Designing a minibinder against RecX

The surface this binder covers on RecX, a regulatory protein from an unclassified member of the Xanthomonadales, is made of several helices and their connecting loops. It mixes hydrophobic side chains with small polar and charged ones, and the 64-residue binder lays two helices across it. Every structure and binding effect described here comes from computation, with nothing measured in the lab.

The target, which may be one domain of the protein: MVSTATAGMWQTPPMVRTPPPPSSPRDRAIGLLARREQSQRELQRKLIAKGVTADAAKATVEQLAQARLQSDPRFAGMIVRKRSQDGYGPLRIRMELHSHGISTEQIELALAAEAVDWQQLAQRLYQRKFADQPASSFKERAKRANWLAQRGFPSELASRLAHLLGDD

The starting binder: MSEKEELEEIIEELDGIIWKLIKIAEKLAEKGDEESERKYRETLKILKHVHRLLDYVREEKAKA

Predicted starting complex, target first:
Amino acid sequence: MVSTATAGMWQTPPMVRTPPPPSSPRDRAIGLLARREQSQRELQRKLIAKGVTADAAKATVEQLAQARLQSDPRFAGMIVRKRSQDGYGPLRIRMELHSHGISTEQIELALAAEAVDWQQLAQRLYQRKFADQPASSFKERAKRANWLAQRGFPSELASRLAHLLGDD
Amino acid sequence: MSEKEELEEIIEELDGIIWKLIKIAEKLAEKGDEESERKYRETLKILKHVHRLLDYVREEKAKA
């Protein structure tokens, strides 16, 4: 029996400050998931960084995915919402989700489910960034189109918003 | 290798090409001379075509 020694003026509540758990990979992974959604790849990497072997990290994350405590679909949805709110377009979001090992099929499902209006988002971003600065030169219009393209908006949309596509 | 896997690789390659073309367009816009402006407009036409091809490949993967 481990006695609880009352140490002076600092005593943590039992439900918040338990002794460190055994170093089980599952308990560590659940702690990480309690903070936010995480991809399988990201969760594995974090467990390995905490000293878990690669095989144990993979097995643990697969078990948590089967139990639906971890979900690449939920992670992808969170990323789509957060990055679009941060003003990023679908090309950037696809690239980020792909770097997490999320399949093209799951990426497209997440984009469809969130149903972001990319044209409206890009238009609002353009107005917020450039509204009080007219762009009379080709160089300035191209700079603006490239700014939107680098944020991950389709190049045709970016060019249209920056008034680069003419009717020639 | 399955058709889905081949199409997935193509999607990844086309995504990479788009980013490279965006970088080329950025450099051409920075130069700003008449020749670079013409090349920039050609690069935009290429980007438009690559985006269309990428959409087509995604549709084919969904059917496979």
């Amino acid at each position: 029996m481990v006695s609880t020694a009352t140490a002076g003026m600092w005593q943590t509540p039992p439900m918040v400050r338990t002794p460190p758990p055994p170093s089980s990979p599952r308990d560590r992974a659940i702690g990480l998931l309690a903070r936010r959604e995480q991809s399988q790849r990201e969760l594995q990497r974090k467990l390995i960084a905490k000293g878990v072997t690669a095989d144990a990290a993979k097995a643990t994350v697969e078990q948590l995915a089967q139990a639906r405590l971890q979900s690449d679909p939920r992670f992808a949805g969170m990323i789509v919402r957060k990055r679009s709110q941060d003003g990023y377009g679908p090309l950037r979001i696809r690239m980020e989700l792909h770097s997490h090992g999320i399949s093209t099929e799951q990426i497209e499902l997440a984009l469809a489910a969130e149903a972001v209006d990319w044209q409206q988002l890009a238009q609002r971003l353009y107005q917020r960034k450039f509204a009080d600065q007219p762009a009379s030169s080709f160089k300035e219009r191209a700079k603006r189109a490239n700014w939107l393209a680098q944020r991950g908006f389709p190049s045709e949309l970016a060019s249209r918003l920056a008034h680069l596509l003419g009717d020639d | 290798m399955s058709e889905k896997e081949e199409l997935e690789e193509i999607i990844e390659e086309l995504d990479g090409i788009i980013w490279k073309l965006i970088k080329i367009a950025e450099k051409l816009a920075e130069k700003g001379d008449e020749e670079s402006e013409r090349k920039y407009r050609e690069t935009l036409k290429i980007l438009k075509h690559v985006h269309r091809l990428l959409d087509y490949v995604r549709e084919e993967k969904a059917k496979a």

Each mutant changes the binder and is compared with the best design so far.

1. H51->E gives a large predicted gain. On the binder's second helix, histidine lies against target L91 and P154 and hydrogen-bonds to the backbone of S155. Glutamate keeps that bond and adds bonds to the S155 side chain and E156 backbone. These residues begin a target helix, where exposed backbone NH groups likely welcome a negative charge. Binder R52 also gains a salt bridge to target E156. The change is kept.

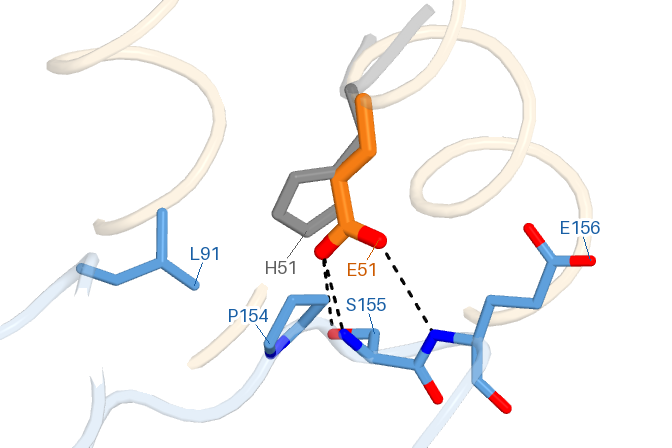
H51->E beside target L91, P154, S155 and E156, with the old side chain gray, the new one orange and target residues blue. These views use one predicted model apiece and draw its polar contacts as dashes; the text follows the consensus of the predictions, so the two can differ.

2. With K48->Y, predicted binding is weaker. Lysine rests against target E156, while tyrosine also touches S155 and hydrogen-bonds to S159. The added contacts may not make up for losing a positive charge beside an acidic residue, and K48 stays.

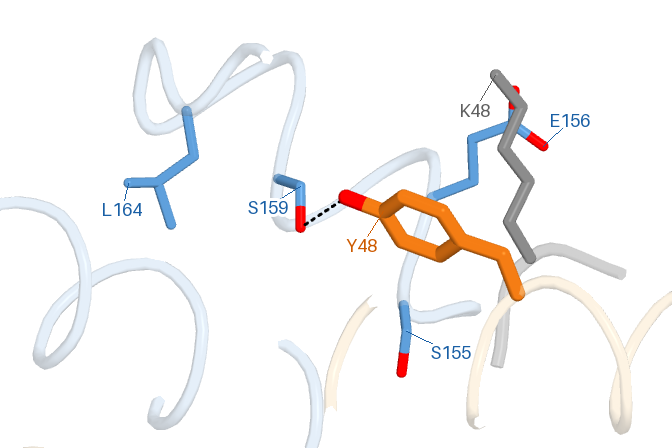
K48->Y near target S155, E156, S159 and L164.

3. E37->Q is predicted to impair binding severely. Glutamate, early in the second helix, leans on target F138, and the mutant cannot be placed reliably on the target. That contact hardly explains why such a similar side chain fails, though the lost charge may matter near target K139 and R141.

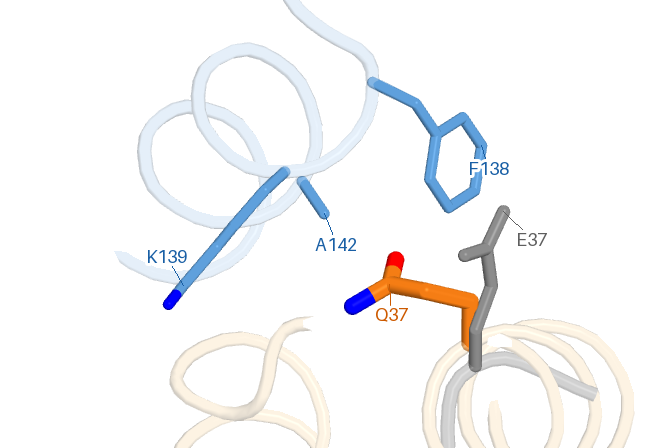
E37->Q with target F138, K139 and A142.

4. I11->M + E26->W + R52->G brings a large predicted loss. On the first helix, methionine touches target T104 just as isoleucine does. Tryptophan trades a hydrogen bond to target Q150 for contact with N146, and glycine gives up the salt bridge to target E156. Either loss could matter, as could glycine's tendency to loosen helices, but their effects cannot be separated.

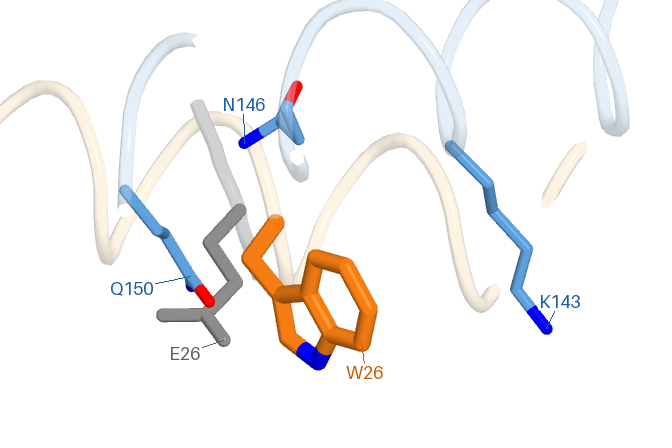
E26->W among target K143, N146 and Q150.

5. Predicted binding is stronger with G16->I. Neither residue makes lasting contact with the target, so the effect is probably indirect, perhaps a firmer first helix once glycine is gone. Elsewhere, binder E26 meets target N146 and binder K48 hydrogen-bonds to target S159, while binder Y40 loses its bond to N146. This becomes the best design so far.

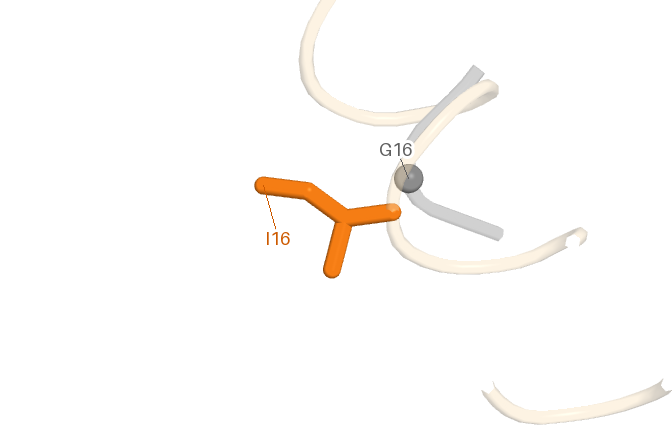
G16->I, with no target residue near enough to draw.

6. E37->Y is predicted to weaken binding sharply. An aromatic ring might seem a natural partner for target F138, which the glutamate touches, yet no dependable complex emerges. Both glutamine and tyrosine remove the negative charge, suggesting that it counts for more than the packing.

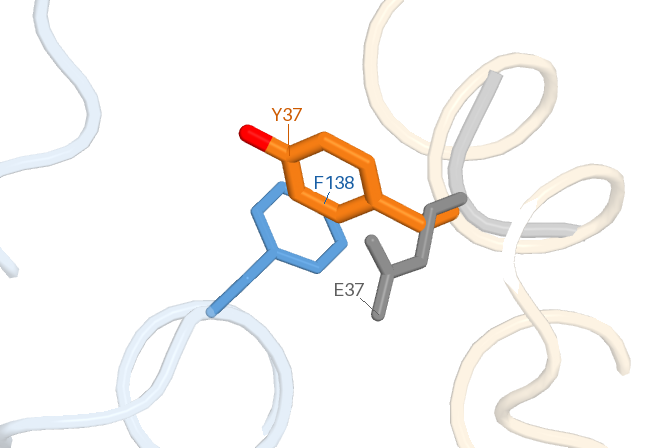
E37->Y beside target F138, with the mutant overlaid on the earlier design's pose.

7. For L44->S + E51->Y, predicted binding is much weaker, and the binder's placement becomes uncertain. Serine shortens a second-helix side chain that rests on target S159, while tyrosine replaces the carboxylate bonded to target S155. Either change could be responsible.

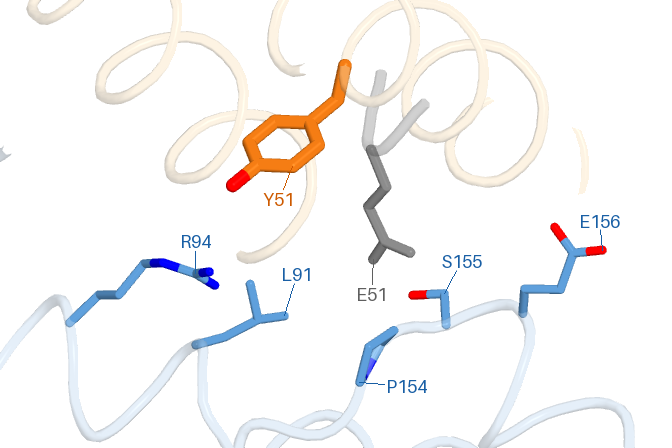
E51->Y overlaid on the earlier design's pose, near target L91, R94, P154, S155 and E156.

8. K4->E + E51->I produces a large predicted loss, with no trustworthy binding arrangement. Lysine, near the binder's N-terminus, only grazes target E105, though reversing its charge could bring repulsion. Isoleucine cannot make glutamate's hydrogen bonds to target S155, which seems the likelier cause, but the pair leaves that open.

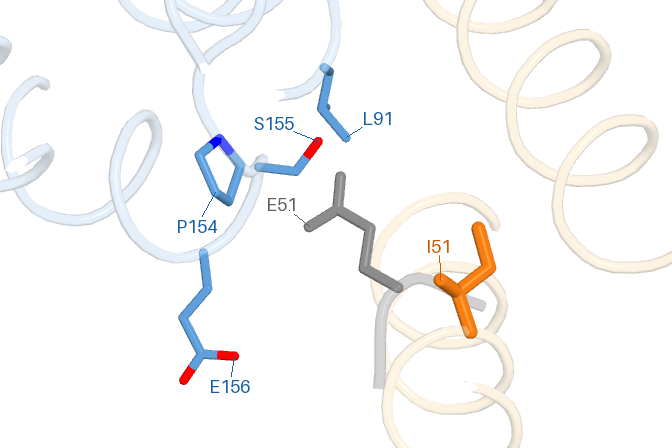
E51->I overlaid on the earlier design's pose, near target L91, P154, S155 and E156.

9. E51->R is predicted to impair binding greatly. This time position 51 changes alone, and again the binder finds no convincing position. Arginine donates hydrogen bonds, so it is probably a poor substitute for an acceptor facing the backbone of target S155.

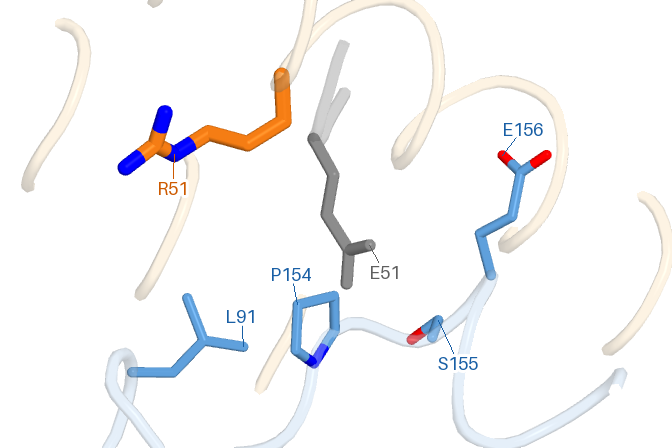
E51->R overlaid on the earlier design's pose, beside target L91, P154, S155 and E156.

10. W19->D leaves predicted binding far weaker. From the first helix, tryptophan covers target L91, R92, M95, Q150 and G152, and with aspartate the modelled complex is unreliable. A small charged side chain presumably cannot fill this largely nonpolar patch, even with an arginine nearby.

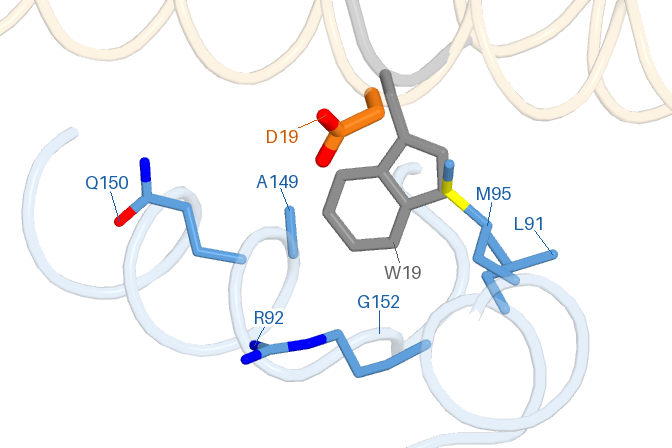
W19->D facing target L91, R92, M95, A149, Q150 and G152.

11. W19->F + E26->Q is predicted to improve binding. Phenylalanine keeps tryptophan's contacts except the one with target Q150. Glutamine retains the hydrogen bond to Q150 but leaves target N146. Binder E8 and R58 also pick up target S103 and T104, respectively. A smaller ring evidently suffices, though neither change can claim the gain alone. Both carry forward.

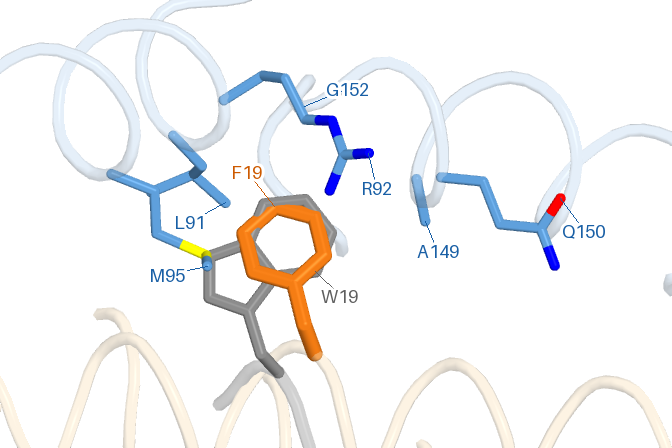
W19->F against target L91, R92, M95, A149, Q150 and G152.

12. A large predicted loss follows I11->A + L47->K. The original residues make only light contact, I11 with target H98 and T104 and L47 with target S155, so those contacts do little to explain why the mutant has no settled pose. Removing hydrophobic side chains from both helices may disturb the binder's own packing.

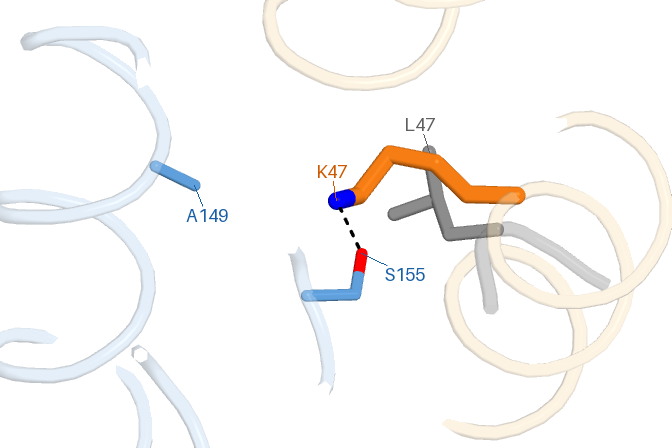
L47->K near target A149 and S155.

13. With L44->Y, predicted binding is much weaker. Tyrosine keeps leucine's contact with target S159 and reaches S155, hydrogen-bonding to its backbone. Binder L47 also settles against S155, but binder E8 loses target S103 and binder K48 loses its bond to S159. The larger ring may shift the fit in this design, though the contacts do not clearly account for so large a drop.

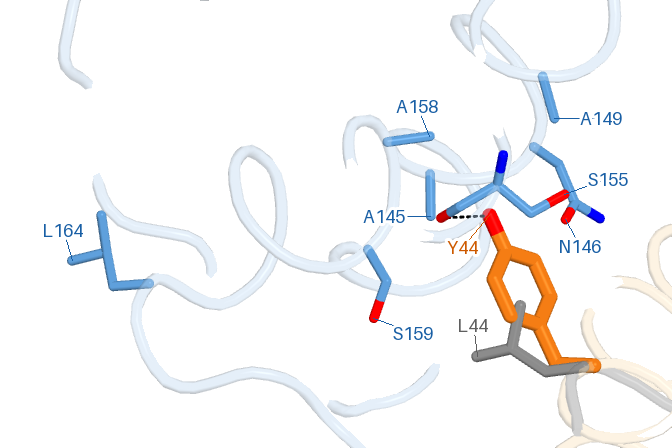
L44->Y among target A145, N146, A149, S155, A158, S159 and L164.

14. E51->F is predicted to weaken binding drastically, and where the binder would sit is unclear. A phenyl ring could in principle lie against target P154, but it cannot replace glutamate's hydrogen bonds to S155. This site appears to need polar pairing more than bulk.

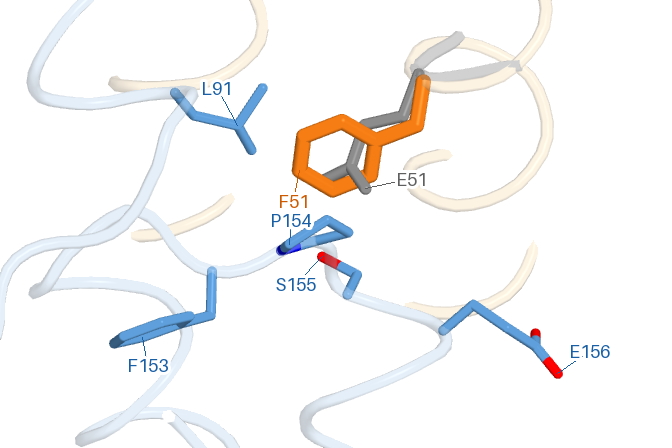
E51->F overlaid on the earlier design's pose, by target L91, F153, P154, S155 and E156.

15. E51->R, now in the design carrying F19 and Q26, again gives a large predicted loss. No reliable complex forms, so the first-helix changes do not appear to make up for losing the carboxylate at target S155.

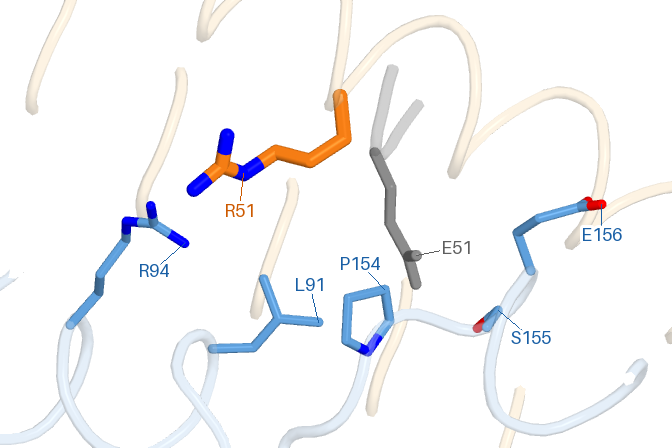
E51->R overlaid on the earlier design's pose, with target L91, R94, P154, S155 and E156.

16. I11->V + D15->L + L44->Y is predicted to strengthen binding. On the first helix, two glancing contacts become firmer: valine sits against target H98, and leucine against H98 and R94. Tyrosine extends from target S159 to A145, L164 and S155, bonding to the S155 backbone. Binder E8 and Y40 gain hydrogen bonds to target H98 and the A142 backbone, respectively, although E8 nears the like-charged E105 and binder K48 loses target S155 and S159. Since L44->Y alone brings a predicted loss, the first-helix changes seem important. All three are kept.

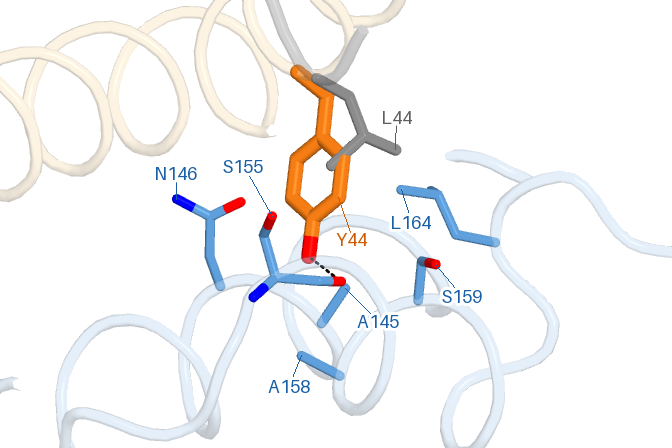
L44->Y surrounded by target A145, N146, S155, A158, S159 and L164.

17. R41->I leaves predicted binding about the same. From the second helix, both residues touch target F138, and isoleucine also reaches L165. The extra hydrophobic contact brings no clear benefit, so R41 remains.

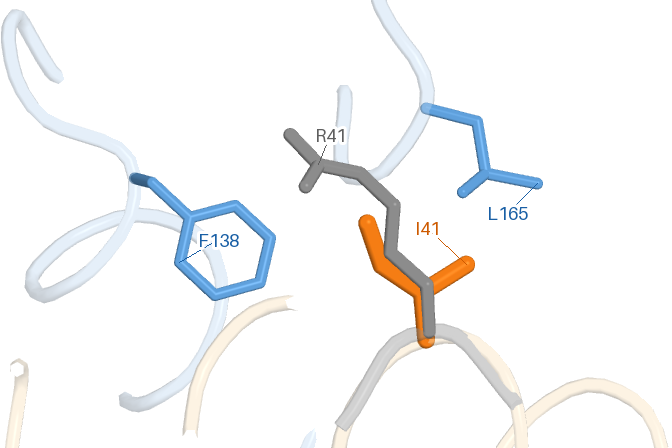
R41->I next to target F138 and L165.

18. F19->Y is predicted to impair binding. Tyrosine holds on to target M95 and reaches Q150, but loses phenylalanine's contacts with L91, R92 and G152. Its hydroxyl probably suits this nonpolar patch poorly and displaces the ring. Binder R52 regains its salt bridge to target E156, but F19 stays.

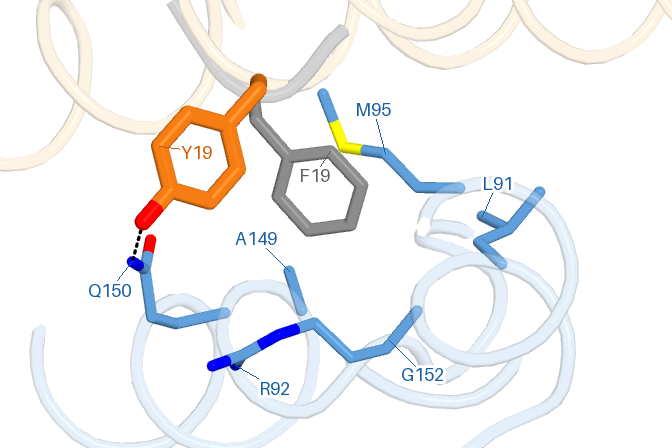
F19->Y beside target L91, R92, M95, A149, Q150 and G152.

19. Y44->L makes essentially no difference to predicted binding. Leucine only brushes target S155 and S159, giving up tyrosine's broad contact and backbone hydrogen bond, and binder Y40 loses its hold on target N146. Y44 is retained, but this reversal suggests that the gain in mutant 16 comes from V11, L15 or both.

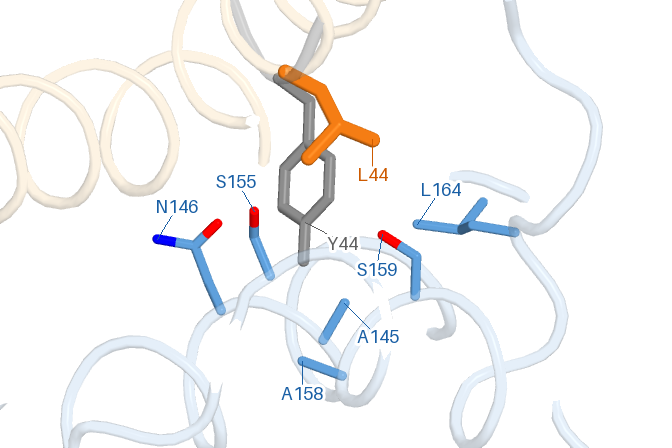
Y44->L near target A145, N146, S155, A158, S159 and L164.

The best design overall is mutant 16, carrying I11->V + D15->L + G16->I + W19->F + E26->Q + L44->Y + H51->E. Its modelled interface is confident, and predicted binding is far stronger than at the start.

The final binder: MSEKEELEEIVEELLIIIFKLIKIAQKLAEKGDEESERKYRETYKILKHVERLLDYVREEKAKA

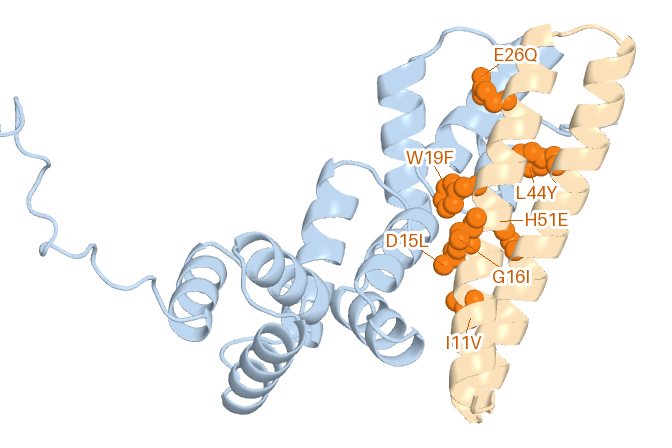
The final complex, with the target pale blue, the binder pale orange and side chains that differ from the start shown as orange spheres.

For this target, the predictions most clearly favor glutamate at binder position 51, accepting hydrogen bonds from target S155 at the start of a helix. Position 19 needs a nonpolar aromatic ring over target L91, R92 and M95, with phenylalanine preferred to tyrosine. Position 37 favors glutamate near target F138, possibly for its charge, and position 48 favors lysine over tyrosine beside target E156.

Along the first helix, the predictions favor the hydrophobic pair V11 and L15 at target H98, and isoleucine over glycine at position 16. Binder Y40 against target F138, A142, N146 and L164, and binder E8 at target H98 and T104, also contribute to the modelled interface, though neither is varied. Position 41 accepts arginine or isoleucine, while position 44 accepts leucine or, with V11 and L15 present, tyrosine.

The changes to avoid, by these predictions, are hydrophobic or positive side chains at position 51, aspartate at 19, loss of the charge at 37, and removal of the hydrophobic residues at 11 and 47 together. Extra contacts alone are no guarantee of stronger predicted binding.